Designing a minibinder against a DinB family protein from Bacteroidota

Target sequence: MDNSHQQLLRNGATLLQDIHDLLTQLSDTSYAKPIPSLSMASLGEHVRHSLGFYECLLEVADGQVVDYDARKRDPLVETQVSQALTCTGNIQDQWHRLNVNKVVYLKHAHGLESTLSRELLNVSEHTLHHMALMSVALIELGLNHVVNDNFGIAPSTLANRQAIQKN

Starting binder sequence: MSEEYKIIVEEIEALIRAAERLYDELESEGFPSYDIEDIKFALKSLRRLRDDVKNGKKSSDIARMMAEYHAIFIQSFEDSFARNRGN

Every structure and effect described here comes from a computer prediction of the complex, not from measurement.

1. Q: The first parent is the starting binder, whose Met65, in helix 3, rests against target Ile139. What follows from isoleucine in place of Met65? A: The substitution is predicted to be deleterious, so the parent stays. Ile65 still meets Ile139, but binder Met66 loses contact with target Glu140. A shorter, branched side chain may fit here less easily than flexible methionine.

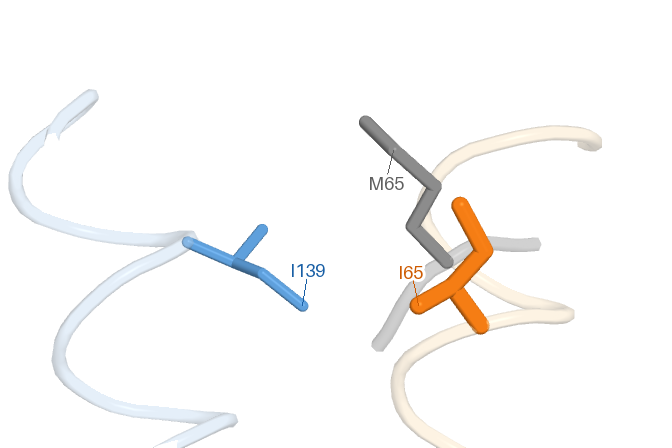
Isoleucine in place of Met65 beside Ile139, with the old side chain gray, the new one orange and target residues blue. Each close-up shows one of several predicted models, with close polar atoms joined by dashes; the description keeps to bonds found in a majority of the models.

2. Q: Binder Lys58, in a loop, forms a salt bridge with target Glu140. How does tyrosine in place of Lys58 fare? A: It is predicted to be beneficial, and this mutant becomes the parent. Tyr58 hydrogen-bonds to Glu140 while binder Lys57 takes over the salt bridge. Binder Ser33 also gains a hydrogen bond to target Asp69, though Met66 loses Glu140. Giving the glutamate two polar partners plausibly accounts for the gain.

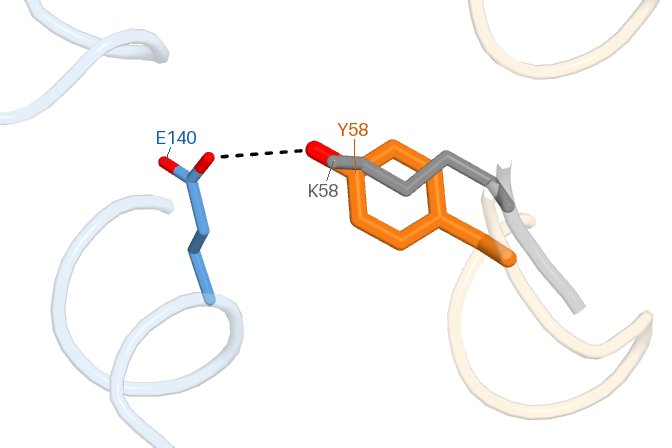
Tyrosine in place of Lys58, with target Glu140.

3. Q: Lys44, in the binder's helix 2, only grazes target Ser39. What does asparagine in place of Lys44 do? A: The predicted effect is neutral, and the parent is kept. Asn44 is just as marginal, which suggests that the lysine's charge matters little. The Lys57 salt bridge and Met65's contact with target Ile139 disappear at no evident cost.

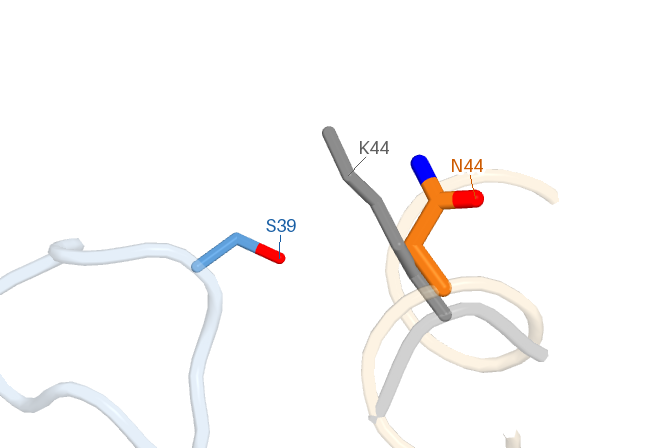
Asparagine in place of Lys44, with target Ser39.

4. Q: Binder Ser76, in helix 3, hydrogen-bonds to target His129. What happens with glycine in place of Ser76? A: This mutant is predicted to be neutral and is set aside. Gly76 bonds to His129 through its backbone, perhaps making up for the missing hydroxyl. Binder Met66 regains target Glu140, while binder Tyr34 and Ser45 lose contacts with target His126 and Ser37, respectively.

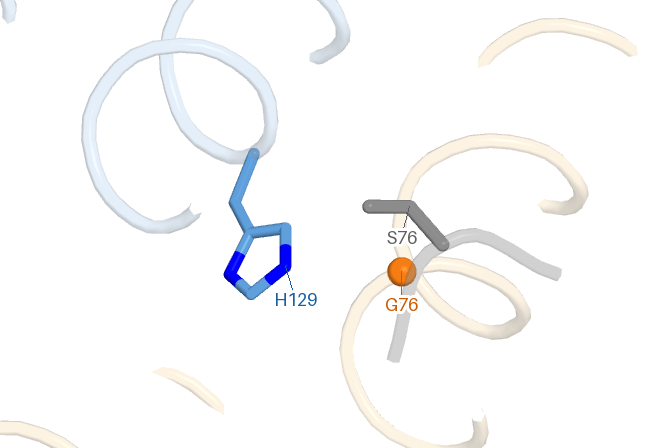
Glycine in place of Ser76, with target His129.

5. Q: In helix 3, binder Tyr69 lies against target Ser135, Ile139 and Ile153, and Phe77 against target His129. What comes of glutamine in place of Tyr69 together with alanine in place of Phe77? A: The pair is predicted to be neutral, leaving the parent unchanged. Gln69 touches Ser135 and Val136, and Ala77 hardly reaches His129. Neither ring appears essential, although opposing effects could be cancelling.

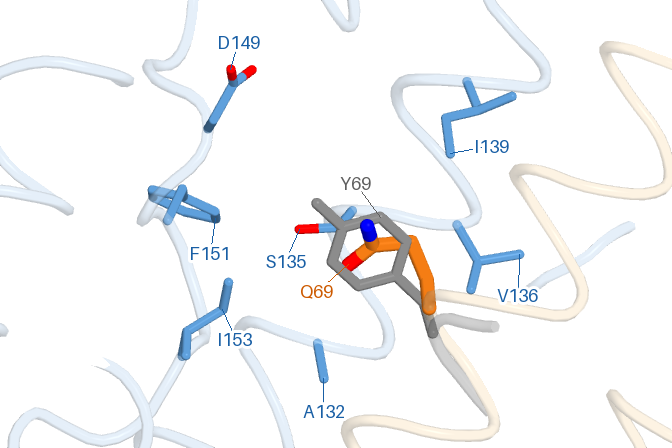
Glutamine in place of Tyr69, with target residues including Ser135, Val136, Ile139 and Ile153.

6. Q: What about methionine in place of Lys44, the binder residue that skims target Ser39? A: Neutral is the prediction, so lysine stays. Met44 scarcely meets Ser39, and binder Tyr34 and Ser45 lose their respective contacts with target His126 and Ser37. With charged, polar and hydrophobic side chains faring alike, this position probably contributes little.

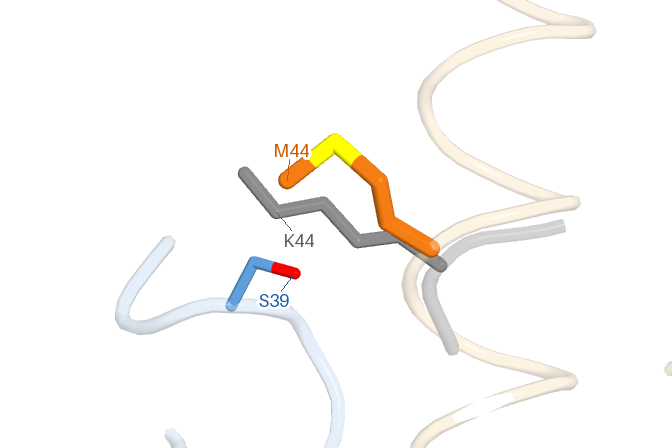
Methionine in place of Lys44, with target Ser39.

7. Q: Binder Asp35, in helix 2, has no consistent contact with the target. What is the effect of alanine in place of Asp35? A: It is predicted to be deleterious and is not kept. Ala35 makes no lasting contact either, and the hydrogen bond from binder Tyr58 to target Glu140 is lost. The local contacts do not explain the result, though aspartate might help stabilize the start of its helix.

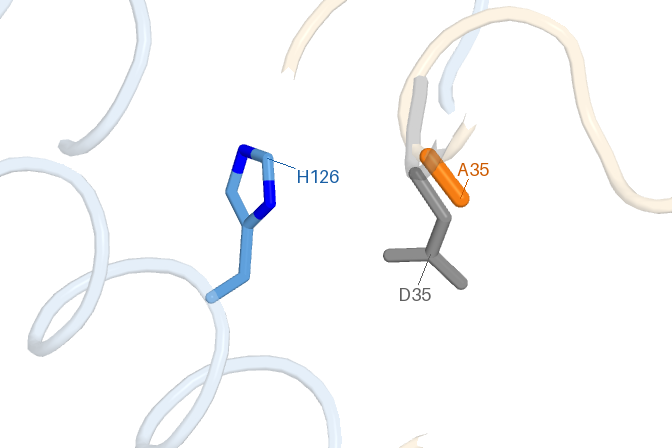
Alanine in place of Asp35, with target His126.

8. Q: In the binder's helix 3, Ile62 touches target Ile139 and Phe77 touches target His129. How does a mutant fare with methionine in place of Ile62 and aspartate in place of Phe77? A: The combination is predicted to be deleterious, and the parent stands. Both contacts persist, and Asp77 adds a hydrogen bond to His129. Among other shifts, binder His70 loses target Val136 and binder Asp38 fits less closely against target His130. Partly burying a carboxylate may be costly, but neither substitution can be blamed alone.

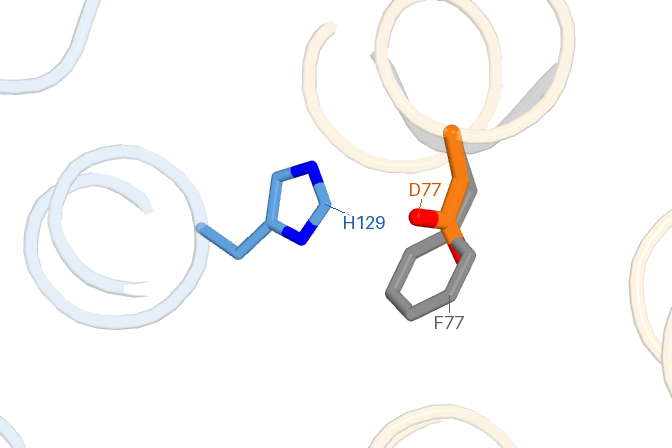
Aspartate in place of Phe77, with target His129.

9. Q: In helix 2, binder Tyr34 contacts target Phe53, Tyr68 and His126 and hydrogen-bonds to Asn122, while binder Asp38 hydrogen-bonds to target His126 and His130. What results from alanine in place of Tyr34 with leucine in place of Asp38? A: Together they are predicted to be neutral, and neither is carried forward. Ala34 keeps Phe53 and gains a backbone hydrogen bond to target Asp69, while Leu38 nestles against target His129, His130 and Leu133. Binder Asp35 now bonds to His126, but Lys57 and Tyr58 release target Glu140. The new contacts may roughly offset those lost.

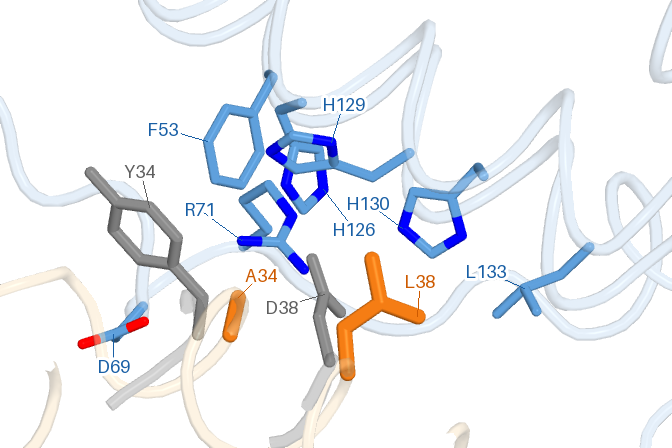
Alanine in place of Tyr34 and leucine in place of Asp38, with target residues including Phe53, Asp69, His126, His129, His130 and Leu133.

10. Q: Binder Ser45, in helix 2, hydrogen-bonds to the backbone of target Ser37. What does histidine in place of Ser45 bring? A: The substitution is predicted to be strongly deleterious and is dropped. His45 keeps the bond and presses against target Ser37 and Leu38, but binder Met66 loses target Val136 and binder Ser76 loses its bond to target His129. The ring is probably too bulky beside this target loop and may disturb the seating of helix 3.

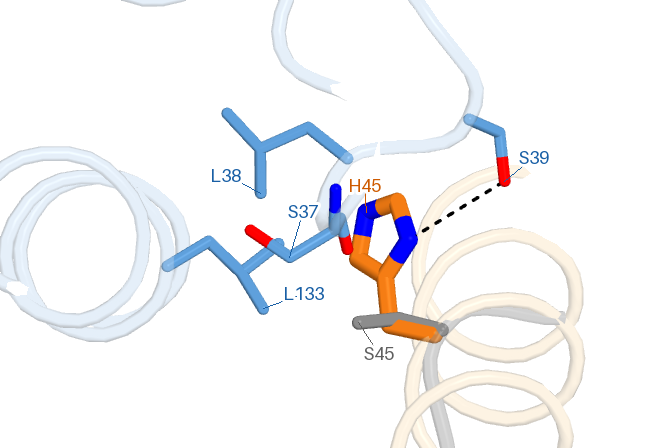
Histidine in place of Ser45, with target Ser37, Leu38, Ser39 and Leu133.

11. Q: Binder Pro32, in the loop before helix 2, sits against target His108. What follows from threonine in place of Pro32? A: A strongly deleterious effect is predicted, so proline stays. Thr32 only brushes target Asp69 and His108. Helix 3 gains contacts with target Ala132 and Leu121, but hydrogen bonds from binder Tyr58 to target Glu140 and binder Asn84 to target Arg118 vanish. Proline's rigid ring likely both supplies a contact and holds the loop in shape.

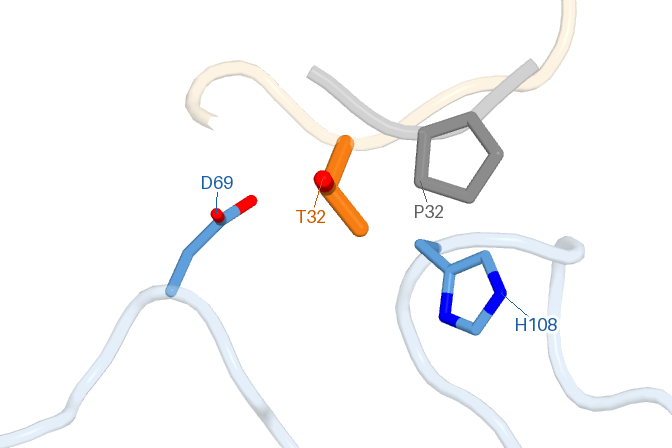
Threonine in place of Pro32, with target Asp69 and His108.

12. Q: Binder Tyr69 lies against target Ser135, Ile139 and Ile153. What happens with arginine in place of Tyr69? A: This mutant is predicted to be beneficial and becomes the parent. Arg69 runs along target Ser135 and Val136 and hydrogen-bonds to the backbone of target Asp149 and Phe151, although binder Ser76 loses its bond to target His129. Arginine's long reach and hydrogen-bond donors seem to suit this target loop, where neither tyrosine nor the shorter glutamine makes those bonds.

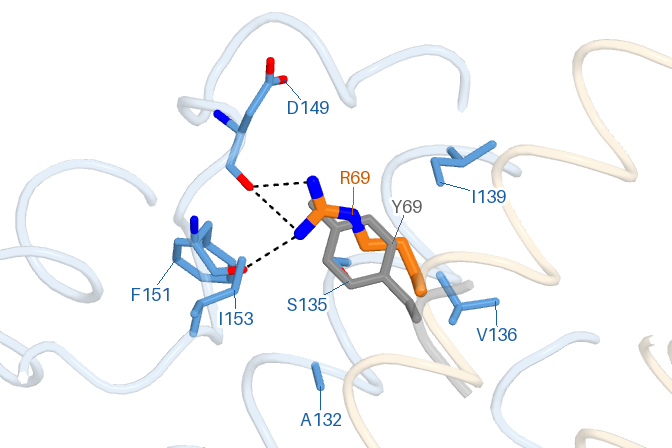
Arginine in place of Tyr69, with target residues including Ser135, Val136, Asp149 and Phe151.

13. Q: Binder Phe41, in helix 2, contacts target Leu38, His46 and Leu133, and binder Asn84, in helix 3, hydrogen-bonds to target Arg118. What comes of histidine in place of Phe41 and aspartate in place of Asn84? A: The prediction for the pair is neutral, and the parent is retained. His41 keeps the same neighbours, and Asp84 forms a salt bridge with Arg118. Both may be tolerated, or the salt bridge may offset a more polar ring among the leucines.

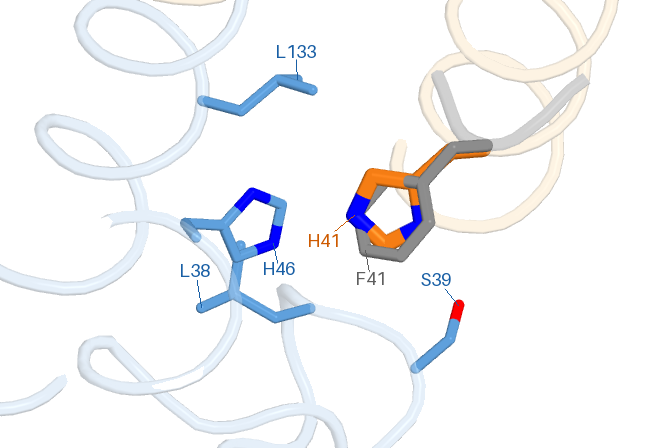
Histidine in place of Phe41, with target Leu38, Ser39, His46 and Leu133.

14. Q: Binder Tyr34 now touches target Phe53, Tyr68, His108 and His126 and hydrogen-bonds to Asn122. How does aspartate in place of Tyr34 fare? A: It is predicted to be deleterious, so tyrosine remains. Asp34 keeps only Phe53 from that set and forms a salt bridge with target Arg71, but it sits close to the negative charge of target Asp69. Since alanine was tolerated here alongside Leu38, the cost may come from repulsion as well as from uncompensated loss of the ring.

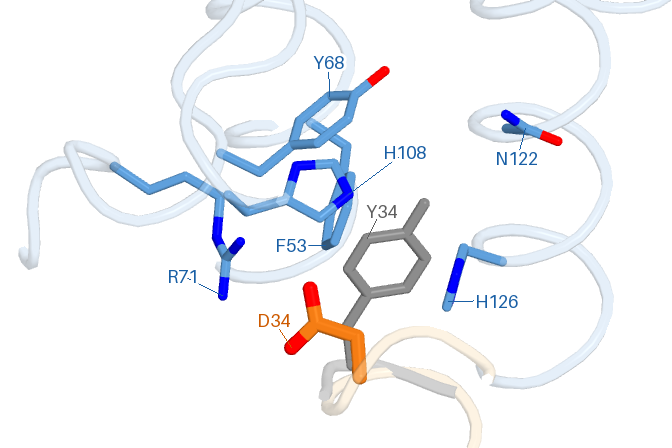
Aspartate in place of Tyr34, with target Phe53, Tyr68, Arg71, His108, Asn122 and His126.

15. Q: In helix 3, binder Met66 touches target Val136 and Ile139, and binder His70 touches Val136. What results from isoleucine in place of Met66 with tyrosine in place of His70? A: The pair is predicted to be beneficial, and both substitutions enter the parent. Ile66 adds target Ser37 to its contacts, while Tyr70 lies against target Leu133 and Val136 and hydrogen-bonds to the Ser37 backbone. Binder Ser45 switches its bond from Ser37 to target Ser39, and binder Phe41 and Arg48 gain target Ala41 and Met40, respectively. The pair probably fills the space between target helix and loop better, though their separate contributions are unknown.

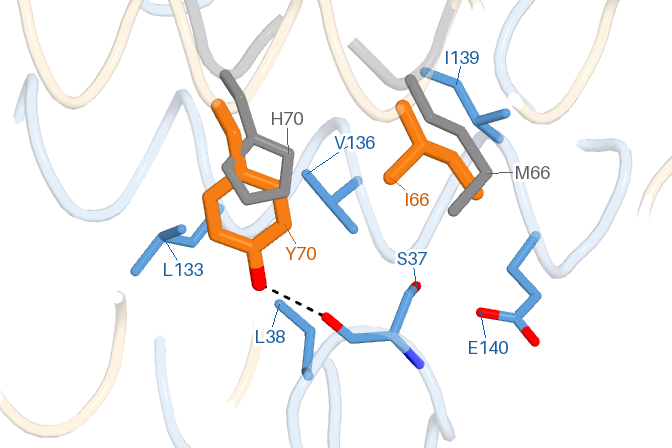
Isoleucine in place of Met66 and tyrosine in place of His70, with target residues including Ser37, Leu133, Val136 and Ile139.

16. Q: Binder Asp79, in helix 3, makes only glancing contact with target Thr157. What does serine in place of Asp79 do? A: It is predicted to be neutral and is not adopted. Ser79 has no consistent partner on the target, so the aspartate's contact probably counts for little.

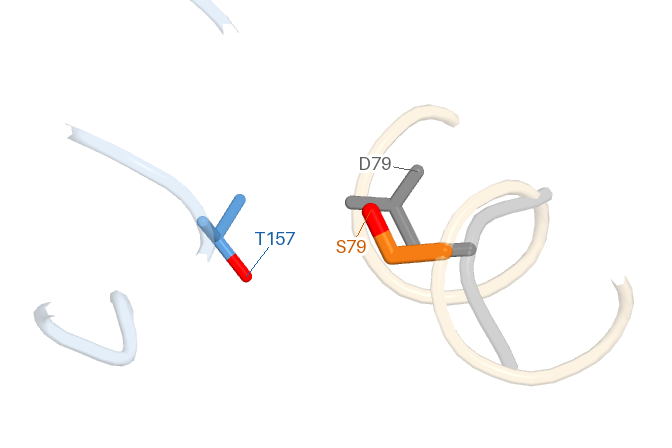
Serine in place of Asp79, with target Thr157.

17. Q: Lys57, in a binder loop, now rests against target Pro36. What is the effect of arginine in place of Lys57? A: A neutral effect is predicted, and the parent stays. Arg57 makes no lasting target contact, suggesting that the contact with Pro36 is dispensable.

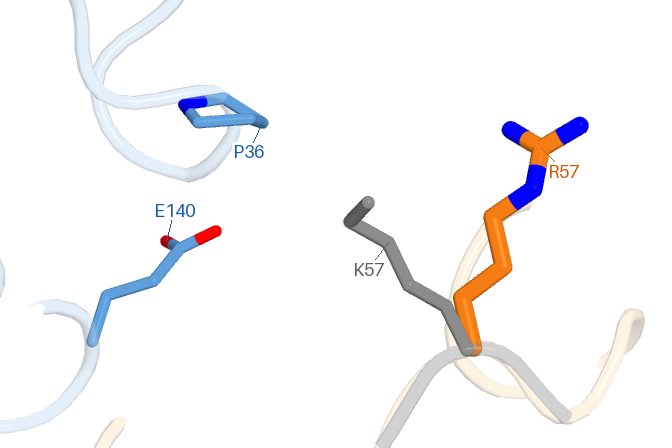
Arginine in place of Lys57, with target Pro36 and Glu140.

The best design overall is mutant 15, which carries Tyr58, Ile66, Arg69 and Tyr70. It is predicted to be far better than the starting binder, and its interface is modelled with confidence.

Final binder sequence: MSEEYKIIVEEIEALIRAAERLYDELESEGFPSYDIEDIKFALKSLRRLRDDVKNGKYSSDIARMIAERYAIFIQSFEDSFARNRGN

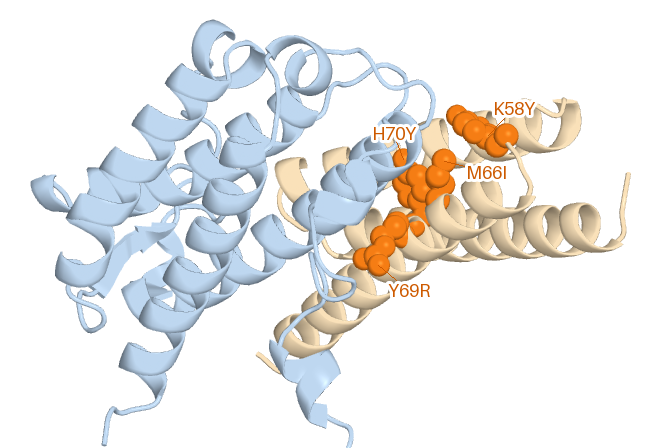
The whole final complex, with the target pale blue, the binder pale orange and side chains that differ from the start as orange spheres.

The predictions favor a binder that covers target Leu133, Val136 and Ile139 with hydrophobic side chains and hydrogen-bonds to the loops nearby. On binder helix 3, Ile62, Met65, Ile66, Tyr70 and Phe73 provide that cover. The favored Ile66 and Tyr70 pair also reaches target Ser37, and a long donor, Arg69, reaches the backbone of target Asp149 and Phe151. In the preceding binder loop, tyrosine is preferred to lysine at 58, facing target Glu140.

Around helix 2, the predictions favor rigid Pro32 against target His108, aspartate over alanine at 35, and small, polar Ser45 beside the target's Ser37 to Ser39 loop. Rings at binder positions 34 and 41 make broad contacts, and Asp38 bonds to target His126 and His130, though each can be replaced within a neutral double mutant. Binder positions 44, 57, 76 and 79 tolerate the substitutions tried.

The predictions argue most strongly against bulk at binder position 45 and against losing Pro32. They also disfavor a negative charge at 34 near target Asp69, isoleucine at 65, and Met62 combined with Asp77.